Side-chain recognition between an antibody Fv and a cupin protein

The target is a cupin domain-containing protein: MSIARLYTGDDGQSHIEEMSADSHPELASLQSTTGIVFRTFEPGYFSDWHTAPRRQFVITLEGEVEIGLGDGTLHRFGPGHAMLAEDLSGKGHTTRAVGDKPRVTATVPLSG

The starting Fv, numbered sequentially along each chain, is: VH: QVQLVQSGAEVKKPGASVKVSCKASGYSSTIYEVNWMRQAPGQGLEWMGWIRDYKGKTTYADKFQGRVTFTLDTSISTAYMELSRLRSDDTAVYYCARPLSEETGFALDYWGQGTLVTVSS VL: DVVMTQSPLSLPVTLGQPASISCRSSQSLFSGGFPVERHWYLQKPGQSPQLLIYLDALRFSGVPDRFSGSGSGTDFTLKISRVEAEDVGVYYCMQKSRNTITFGQGTKLEIK

Co-folded model of the target and the binder:
Amino acid sequence: MSIARLYTGDDGQSHIEEMSADSHPELASLQSTTGIVFRTFEPGYFSDWHTAPRRQFVITLEGEVEIGLGDGTLHRFGPGHAMLAEDLSGKGHTTRAVGDKPRVTATVPLSG
Amino acid sequence: QVQLVQSGAEVKKPGASVKVSCKASGYSSTIYEVNWMRQAPGQGLEWMGWIRDYKGKTTYADKFQGRVTFTLDTSISTAYMELSRLRSDDTAVYYCARPLSEETGFALDYWGQGTLVTVSS
Amino acid sequence: DVVMTQSPLSLPVTLGQPASISCRSSQSLFSGGFPVERHWYLQKPGQSPQLLIYLDALRFSGVPDRFSGSGSGTDFTLKISRVEAEDVGVYYCMQKSRNTITFGQGTKLEIK
């Protein structure tokens, strides 16, 4: 599945769940956004434990990302993946640009 | 939950060297990149360069090339800036700052409290 | 070398009125295939600088919504819709290319 959400669970930890039209029918509807910004990260870029600053889609256009969760698991995603980042509280997650290519993203903050 | 704590103020004579430390602590204490800035009294911010925990990469602003050295000790989450052959116009507050979150790109979201270095005879 | 031209350098404002600060970069929006990043910082009296607006327009955590940013070409602007006493300080624009950072000269905002 190419769409997932990253959210804070009741345990105060970040979790990843896959999104589909069945589980998340809002994916089929127009969503309000405040804009879009493109970013590039060199291979090896690392962002230690942090939460999402707001609800936003982060779309990987090139390169690969590794998301670390509080349970010690590592989750790797590549081009064509969209993450709804909404772990606004708790321990958050780690992020590493992996592979040999720079990671290119589109970040799309949601209005609400 | 990230803090950058710098070493205390220093008074130096011209020609000496100073080494300022910058220690990261908290949940997000792993350092990928640290930037060094300085601010002379009544003046604006001046970027001195950065160090990254990736193949020992450093970049020094041209003005400081040959006089400044950055090092990083990842085992204690501490960055160091050493400035040599000090002159009176090196009197300034020295700051470390780092990007933390990929959401802010390479914005400097966390700054140390600053270290005053005074160079006087 | 990148030059950041910040305007105005001194900004006396009546409490409750809007304020606007602009920066112009001598460098294009891309350097070595990487997007150039543009950010705004506030240094309140006696304090370290703090991030205010990142990537032209995104408010950092805890920044009030009376602050907004925008960018067009090599120009970018910070606006305060209604200046409050706590907004006093020196505002810096900053540009991050792949390898270098450049600050503007600073804008001292004062209540007149």
């Amino acid at each position: 599945m190419s769409i997932a959400r990253l959210y804070t669970g009741d345990d105060g930890q970040s979790h990843i769940e896959e999104m589909s039209a069945d589980s998340h029918p809002e994916l089929a509807s127009l969503q309000s956004t405040t804009g879009i910004v493109f970013r590039t990260f060199e291979p090896g870029y690392f962002s230690d434990w942090h939460t999402a600053p707001r609800r936003q889609f982060v779309i990987t256009l090139e390169g690969e990302v590794e998301i670390g969760l509080g349970d010690g698991t590592l989750h790797r995603f590549g081009p064509g993946h969209a993450m709804l980042a909404e772990d606004l509280s708790g321990k958050g997650h780690t992020t590493r640009a992996v592979g040999d290519k720079p990671r290119v993203t589109a970040t799309v903050p949601l209005s609400g | 939950q990230v803090q950058l704590v710098q070493s205390g103020a220093e008074v130096k004579k011209p020609g000496a060297s100073v080494k300022v430390s910058c220690k990261a602590s908290g949940y997000s204490s792993t350092i990928y990149e640290v930037n060094w800035m300085r601010q002379a009294p009544g003046q604006g911010l001046e970027w001195m360069g950065w160090i990254r925990d990736y193949k020992g990469k450093t970049t020094y602003a041209d003005k400081f090339q040959g006089r400044v050295t950055f090092t990083l000790d990842t085992s204690i989450s501490t960055a160091y800036m050493e400035l040599s052959r000090l002159r009176s116009d090196d009197t300034a507050v020295y700051y470390c700052a780092r990007p933390l979150s990929e959401e802010t790109g390479f914005a400097l979201d966390y700054w140390g409290q600053g270290t005053l270095v005074t160079v006087s005879s | 070398d990148v030059v950041m031209t910040q305007s105005p350098l001194s900004l006396p404002v009546t409490l409750g009125q809007p304020a606007s600060i602009s920066c112009r970069s001598s460098q294009s929006l891309f350097s070595g295939g990487f997007p150039v990043e543009r950010h705004w910082y506030l240094q309140k009296p006696g304090q370290s600088p703090q991030l205010l607006i990142y990537l032209d327009a995104l408010r950092f955590s805890g920044v009030p919504d009376r602050f907004s940013g925008s960018g067009s070409g090599t120009d970018f602007t910070l606006k305060i819709s209604r200046v409050e006493a706590e907004d006093v300080g020196v505002y810096y624009c900053m540009q991050k290319s792949r390898n270098t950072i450049t600050f503007g000269q600073g804008t001292k905002l004062e209540i007149k």

All structures and binding effects described here are computed rather than measured.

Given heavy-chain E102->G and light-chain F34->Y, the model expects essentially unaltered binding. Glycine keeps backbone hydrogen bonds to target Y45 and S47 but gives up others to R39, H50 and T95. The tyrosine still rests against target T40 and P102, exchanging E42 for V104. The contacts do not explain why losing the glutamate is tolerated. The starting design remains the baseline.

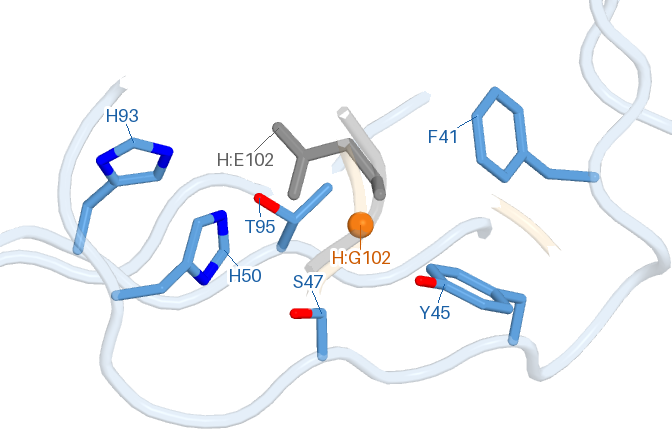
Heavy-chain E102->G, old side chain gray and new orange, with target Y45, S47, H50 and T95 in blue. The close-ups each come from a single predicted structure, whose polar contacts are dashed; some don't hold up in repeat predictions, and the text doesn't count them.

For heavy-chain T104->V, predicted binding persists about unchanged, and the baseline stays. Both similarly sized side chains only graze target R39, suggesting that the hydroxyl contributes little.

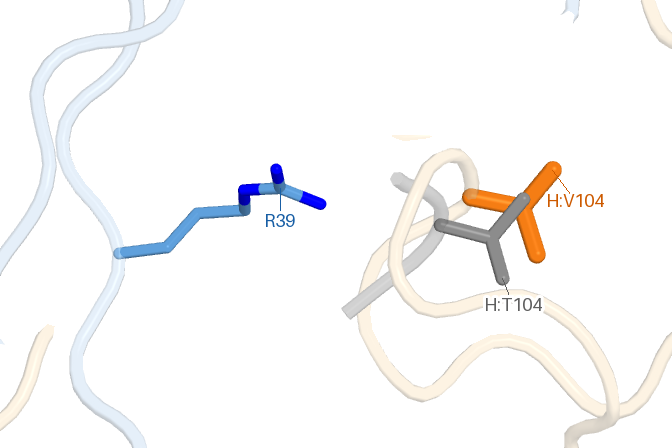
Heavy-chain T104->V beside target R39.

The mutant assessed next combines heavy-chain Y32->I with light-chain P35->T, and its predicted binding is weaker than the baseline's. The tyrosine spans target G44, Y45 and F46, whereas isoleucine reaches only F46. The threonine hydrogen-bonds to the backbone of target T40, but heavy-chain T30 and L100 lose backbone bonds. Reduced aromatic coverage may contribute, although neither substitution is isolated.

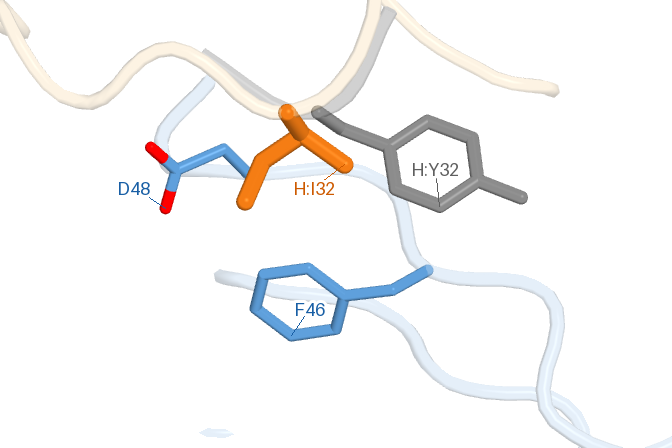
Heavy-chain Y32->I near target F46 and D48, with the old binder laid onto the new pose.

With heavy-chain S101->Y and light-chain P35->T, predicted binding improves. Where serine meets only target H50, tyrosine lies against S47, D48 and H50, and its backbone bonds to S47. The threonine contacts target F38 in place of T40. The broader aromatic surface plausibly helps, but the gain belongs to the pair, and both enter the baseline.

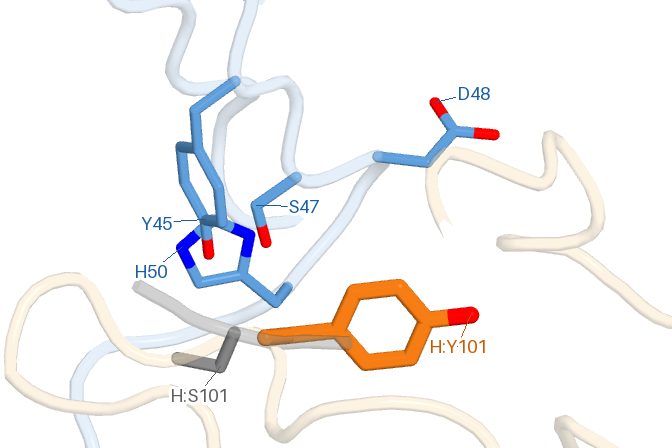
Heavy-chain S101->Y among target Y45, S47, D48 and H50.

If heavy-chain E102->S is made, the baseline is expected to remain by far the better binder. The glutamate now leans on target P53, and the serine mutant cannot be placed reliably. That contact alone does not explain so large a loss, especially as glycine is tolerated in the earlier background.

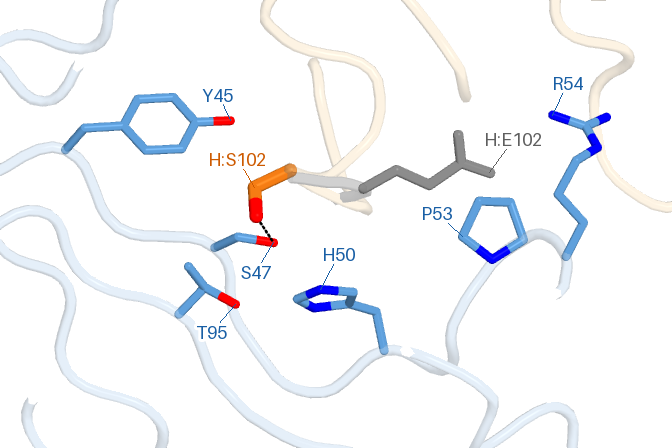
Heavy-chain E102->S near target H50, P53 and R54.

Given heavy-chain L100->P and light-chain L55->Y, the model expects greatly diminished binding. Heavy-chain L100 only brushes target Y45, while light-chain L55 sits against V37 and R39. No dependable structure emerges for the mutant. Proline may distort CDR-H3, or tyrosine may crowd the target.

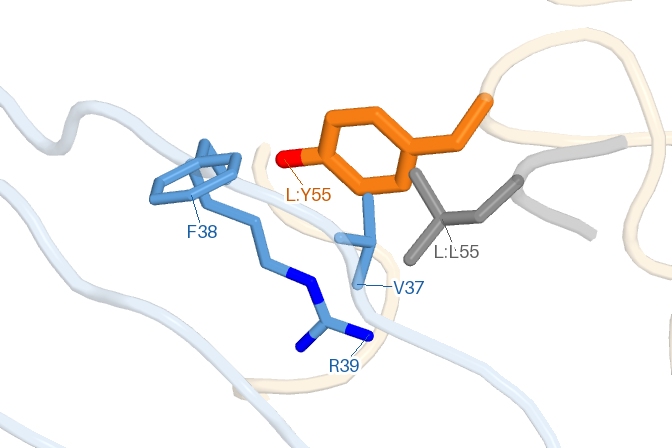
Light-chain L55->Y beside target V37, F38 and R39.

For heavy-chain S28->G and E103->D, predicted binding improves on the baseline. Glycine, in CDR-H1, surrenders packing against target D48 and W49 and a hydrogen bond to the W49 backbone. Aspartate hydrogen-bonds to target T95, where glutamate only skims F41, H50 and H93. The shorter acid may fit well enough to outweigh the loss. Both substitutions are carried forward.

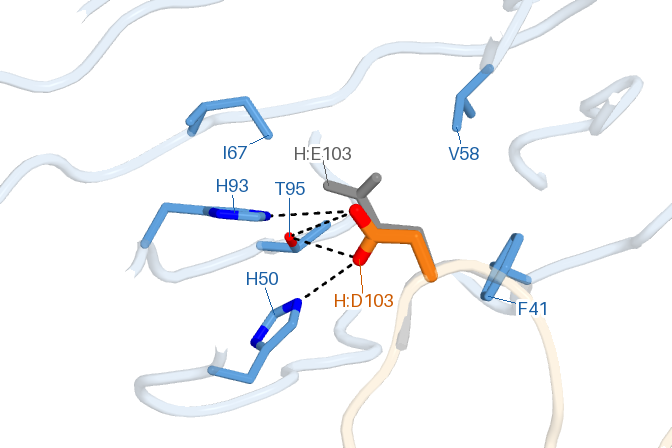
Heavy-chain E103->D among target F41, H50, H93 and T95.

Heavy-chain L100->I with E102->I is assessed next, and its computed binding is far weaker than the baseline's. The leucine hardly meets target Y45, while the glutamate contacts P53 and bonds to Y45 through its backbone. The mutant's placement is uncertain; these beta-branched residues may disturb the loop.

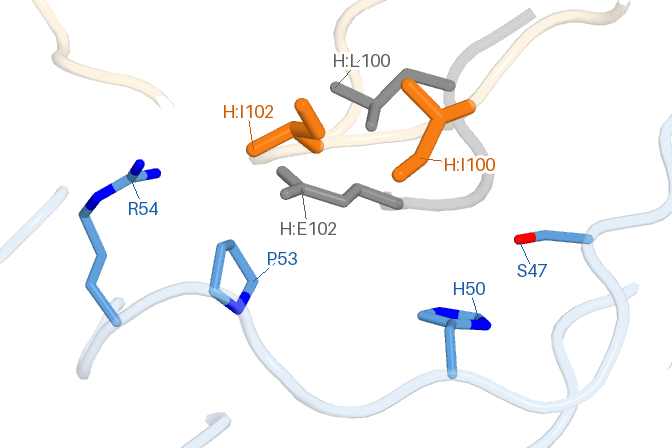
Heavy-chain L100->I and E102->I, laid onto the earlier pose, near target S47, H50, P53 and R54.

With heavy-chain D103->S and F106->K, predicted binding weakens sharply. Serine loses the aspartate's bond to target T95 and meets R39 and P53 instead. Lysine keeps contact with target Y45 and bonds to the T40 backbone, but loses F41. The new contacts apparently cannot replace an acid and an aromatic ring.

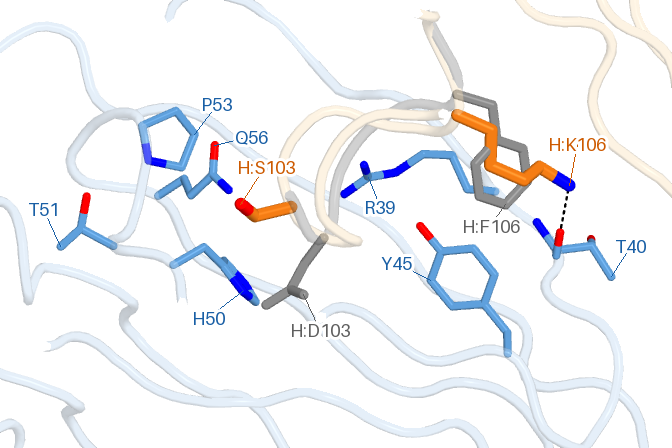
Heavy-chain D103->S and F106->K with target R39, T40, Y45 and P53.

If heavy-chain D103->Q and G105->D are made, the baseline is expected to stay much the better binder. Glutamine forfeits target T95 and finds no stable partner. Position 105 shifts from grazing target R39 to grazing F41 and Y45, probably poor company for a charge. Salt bridges from heavy-chain R52 and K57 to target E42 appear, but heavy-chain F106 loses its packing against Y45.

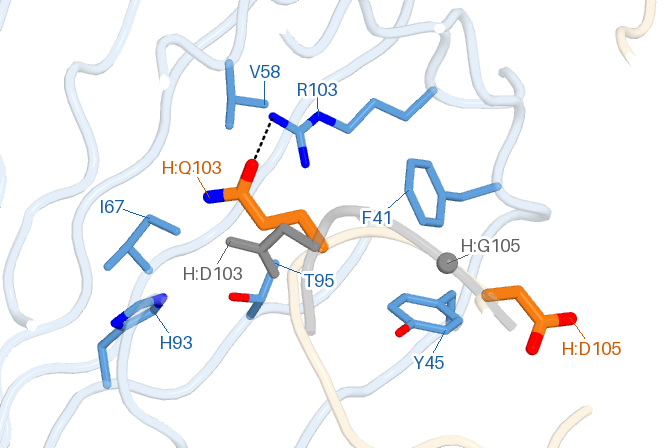
Heavy-chain D103->Q and G105->D near target F41, Y45, H93 and T95.

Given heavy-chain T30->S, the model expects much diminished binding. Serine preserves the hydrogen bonds to target D48 but loses contact with F46, and light-chain T35 parts from target F38. The threonine methyl therefore seems important, probably as a nonpolar partner for the F46 ring.

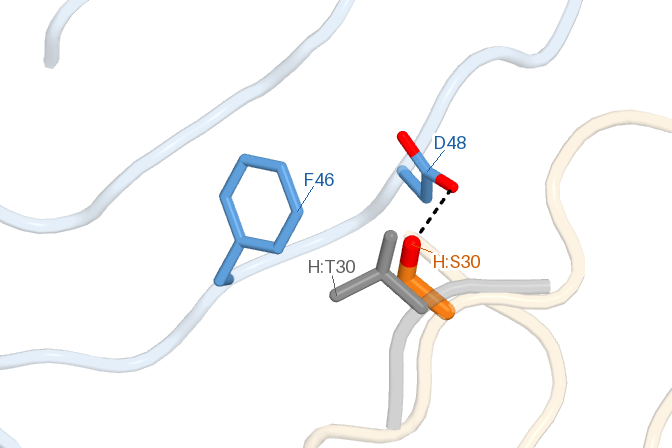
Heavy-chain T30->S beside target F46 and D48.

For heavy-chain E102->H, predicted binding deteriorates greatly. The backbone bond to target Y45 survives, but contact with P53 goes, as does the hold of light-chain T35 on target F38. In this background the loop may depend on glutamate's charge or shape.

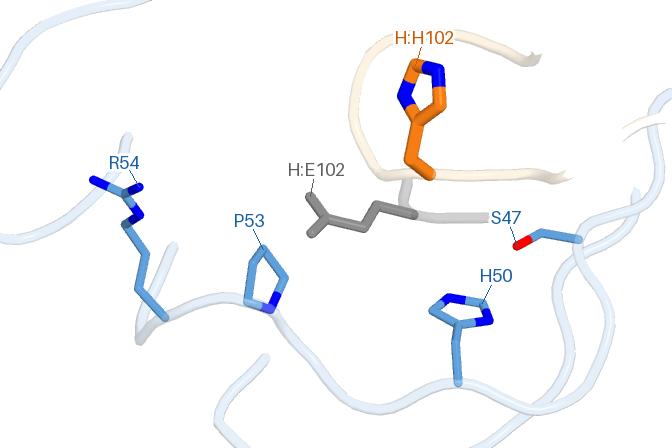
Heavy-chain E102->H near target S47, H50, P53 and R54.

The mutant assessed here is heavy-chain F106->Y, and its predicted binding is stronger than the baseline's. The ring stays against target F41 and Y45 and gains a hydrogen bond to the E42 backbone, presumably through its hydroxyl. Heavy-chain Y101 and G105 also gain backbone bonds to target Y45. Adding a polar anchor without sacrificing packing likely explains the gain, and this mutant becomes the baseline.

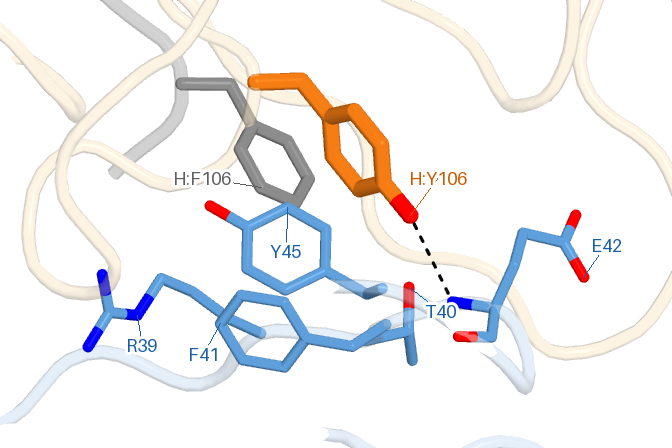
Heavy-chain F106->Y with target F41, E42 and Y45.

With heavy-chain D103->M, predicted binding weakens severely. In the current baseline, aspartate forms salt bridges with target R39 and R54 and a hydrogen bond to Q56. The mutant yields no trustworthy arrangement, plausibly because uncharged methionine cannot satisfy those arginines.

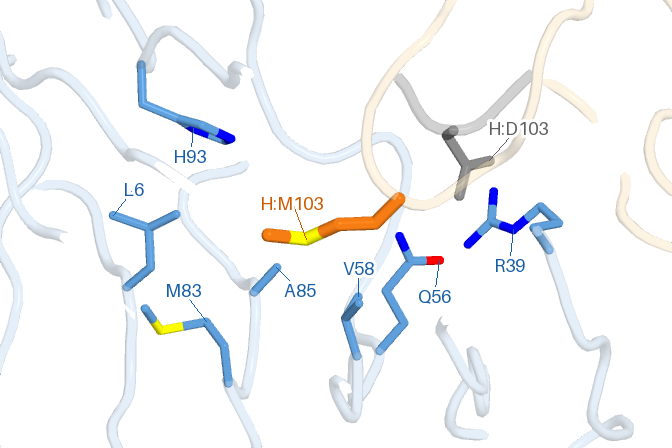
Heavy-chain D103->M near target R39, Q56, V58 and H93.

If heavy-chain Y101->F and Y106->P are made, the baseline is expected to remain the better binder. Phenylalanine loses the packing against target H50 and the backbone bond to Y45. Proline keeps none of the tyrosine's contacts with target F41, E42 and Y45. Heavy-chain D103 also loses its salt bridge to target R54, suggesting a wider loosening of CDR-H3.

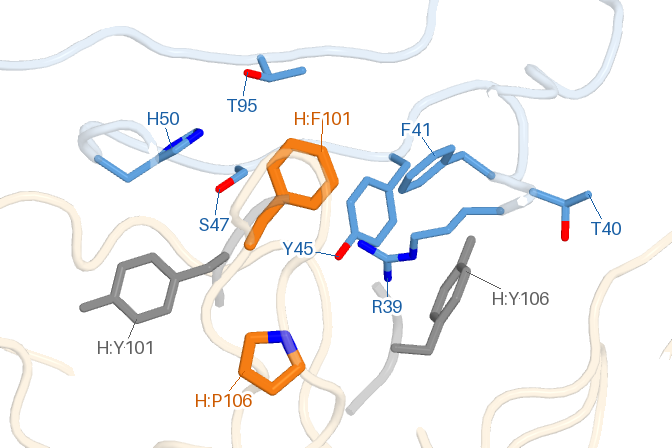
Heavy-chain Y101->F and Y106->P among target F41, Y45, S47 and H50.

Given heavy-chain R52->Y and E102->P, the model expects greatly diminished binding. In CDR-H2, tyrosine replaces a glancing contact with target E42 by hydrogen bonds to the backbone of E42, P43 and Y45. Proline still packs against the target but lacks glutamate's hydrogen bonds to S47, H50 and T95 and its salt bridge to target R103. These polar losses may outweigh the gains.

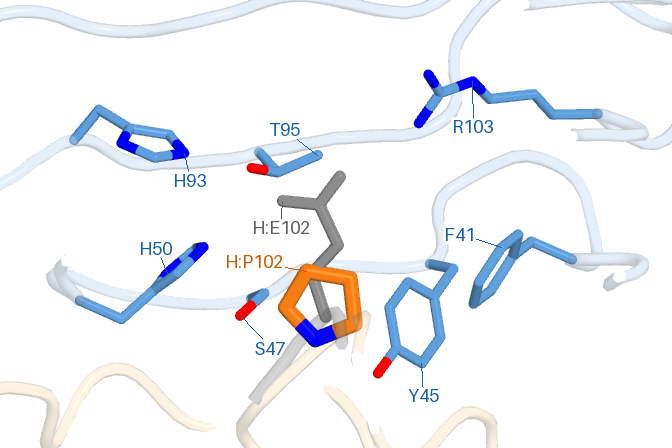
Heavy-chain E102->P among target S47, H50, T95 and R103.

For heavy-chain G28->V and light-chain R98->I, predicted binding falls far below the baseline's. Valine makes firmer contact with target D48, while heavy-chain T30 loses its packing there. Isoleucine scarcely reaches target E42, with which arginine forms a salt bridge. The lost charge pair is a likely cause, though valine may share responsibility.

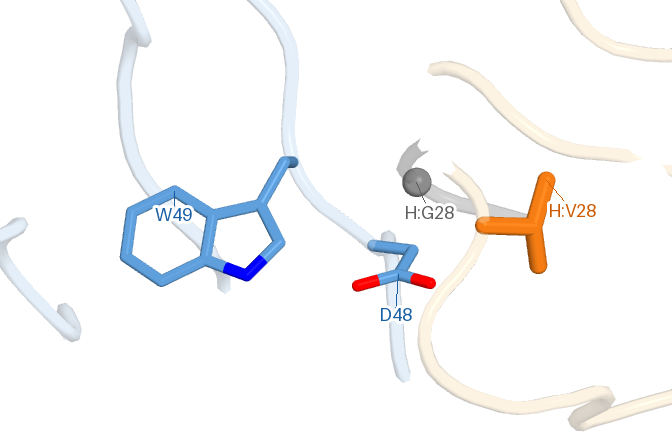
Heavy-chain G28->V beside target D48 and W49.

The best design carries heavy-chain S28->G, S101->Y, E103->D and F106->Y with light-chain P35->T, and is predicted to bind far better than the start. Its sequence is: VH: QVQLVQSGAEVKKPGASVKVSCKASGYGSTIYEVNWMRQAPGQGLEWMGWIRDYKGKTTYADKFQGRVTFTLDTSISTAYMELSRLRSDDTAVYYCARPLYEDTGYALDYWGQGTLVTVSS VL: DVVMTQSPLSLPVTLGQPASISCRSSQSLFSGGFTVERHWYLQKPGQSPQLLIYLDALRFSGVPDRFSGSGSGTDFTLKISRVEAEDVGVYYCMQKSRNTITFGQGTKLEIK

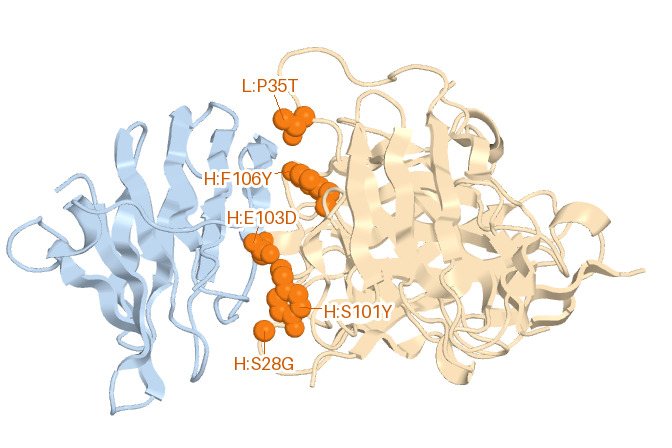
The final complex, target pale blue and binder pale orange, with side chains that differ from the start as orange spheres.

The predictions favor a CDR-H3 that flanks acids with aromatic rings. Heavy-chain E102 engages target H50, T95 and R103, and the shorter heavy-chain D103 pairs with target R39 and R54, although these partners shift between baselines. Heavy-chain Y101 lies against target H50, and heavy-chain Y106 covers target F41 and Y45 while bonding to the E42 backbone.

Around this core, they favor threonine at heavy-chain 30 for target F46 and D48. Paired substitutions suggest, less firmly, an aromatic ring at heavy-chain 32, leucine at light-chain 55 and arginine at light-chain 98 opposite target E42. Heavy-chain 104 accepts threonine or valine. The predictions argue against removing either acid from the refined loop, dropping the methyl of heavy-chain T30 and, more tentatively, putting proline into CDR-H3.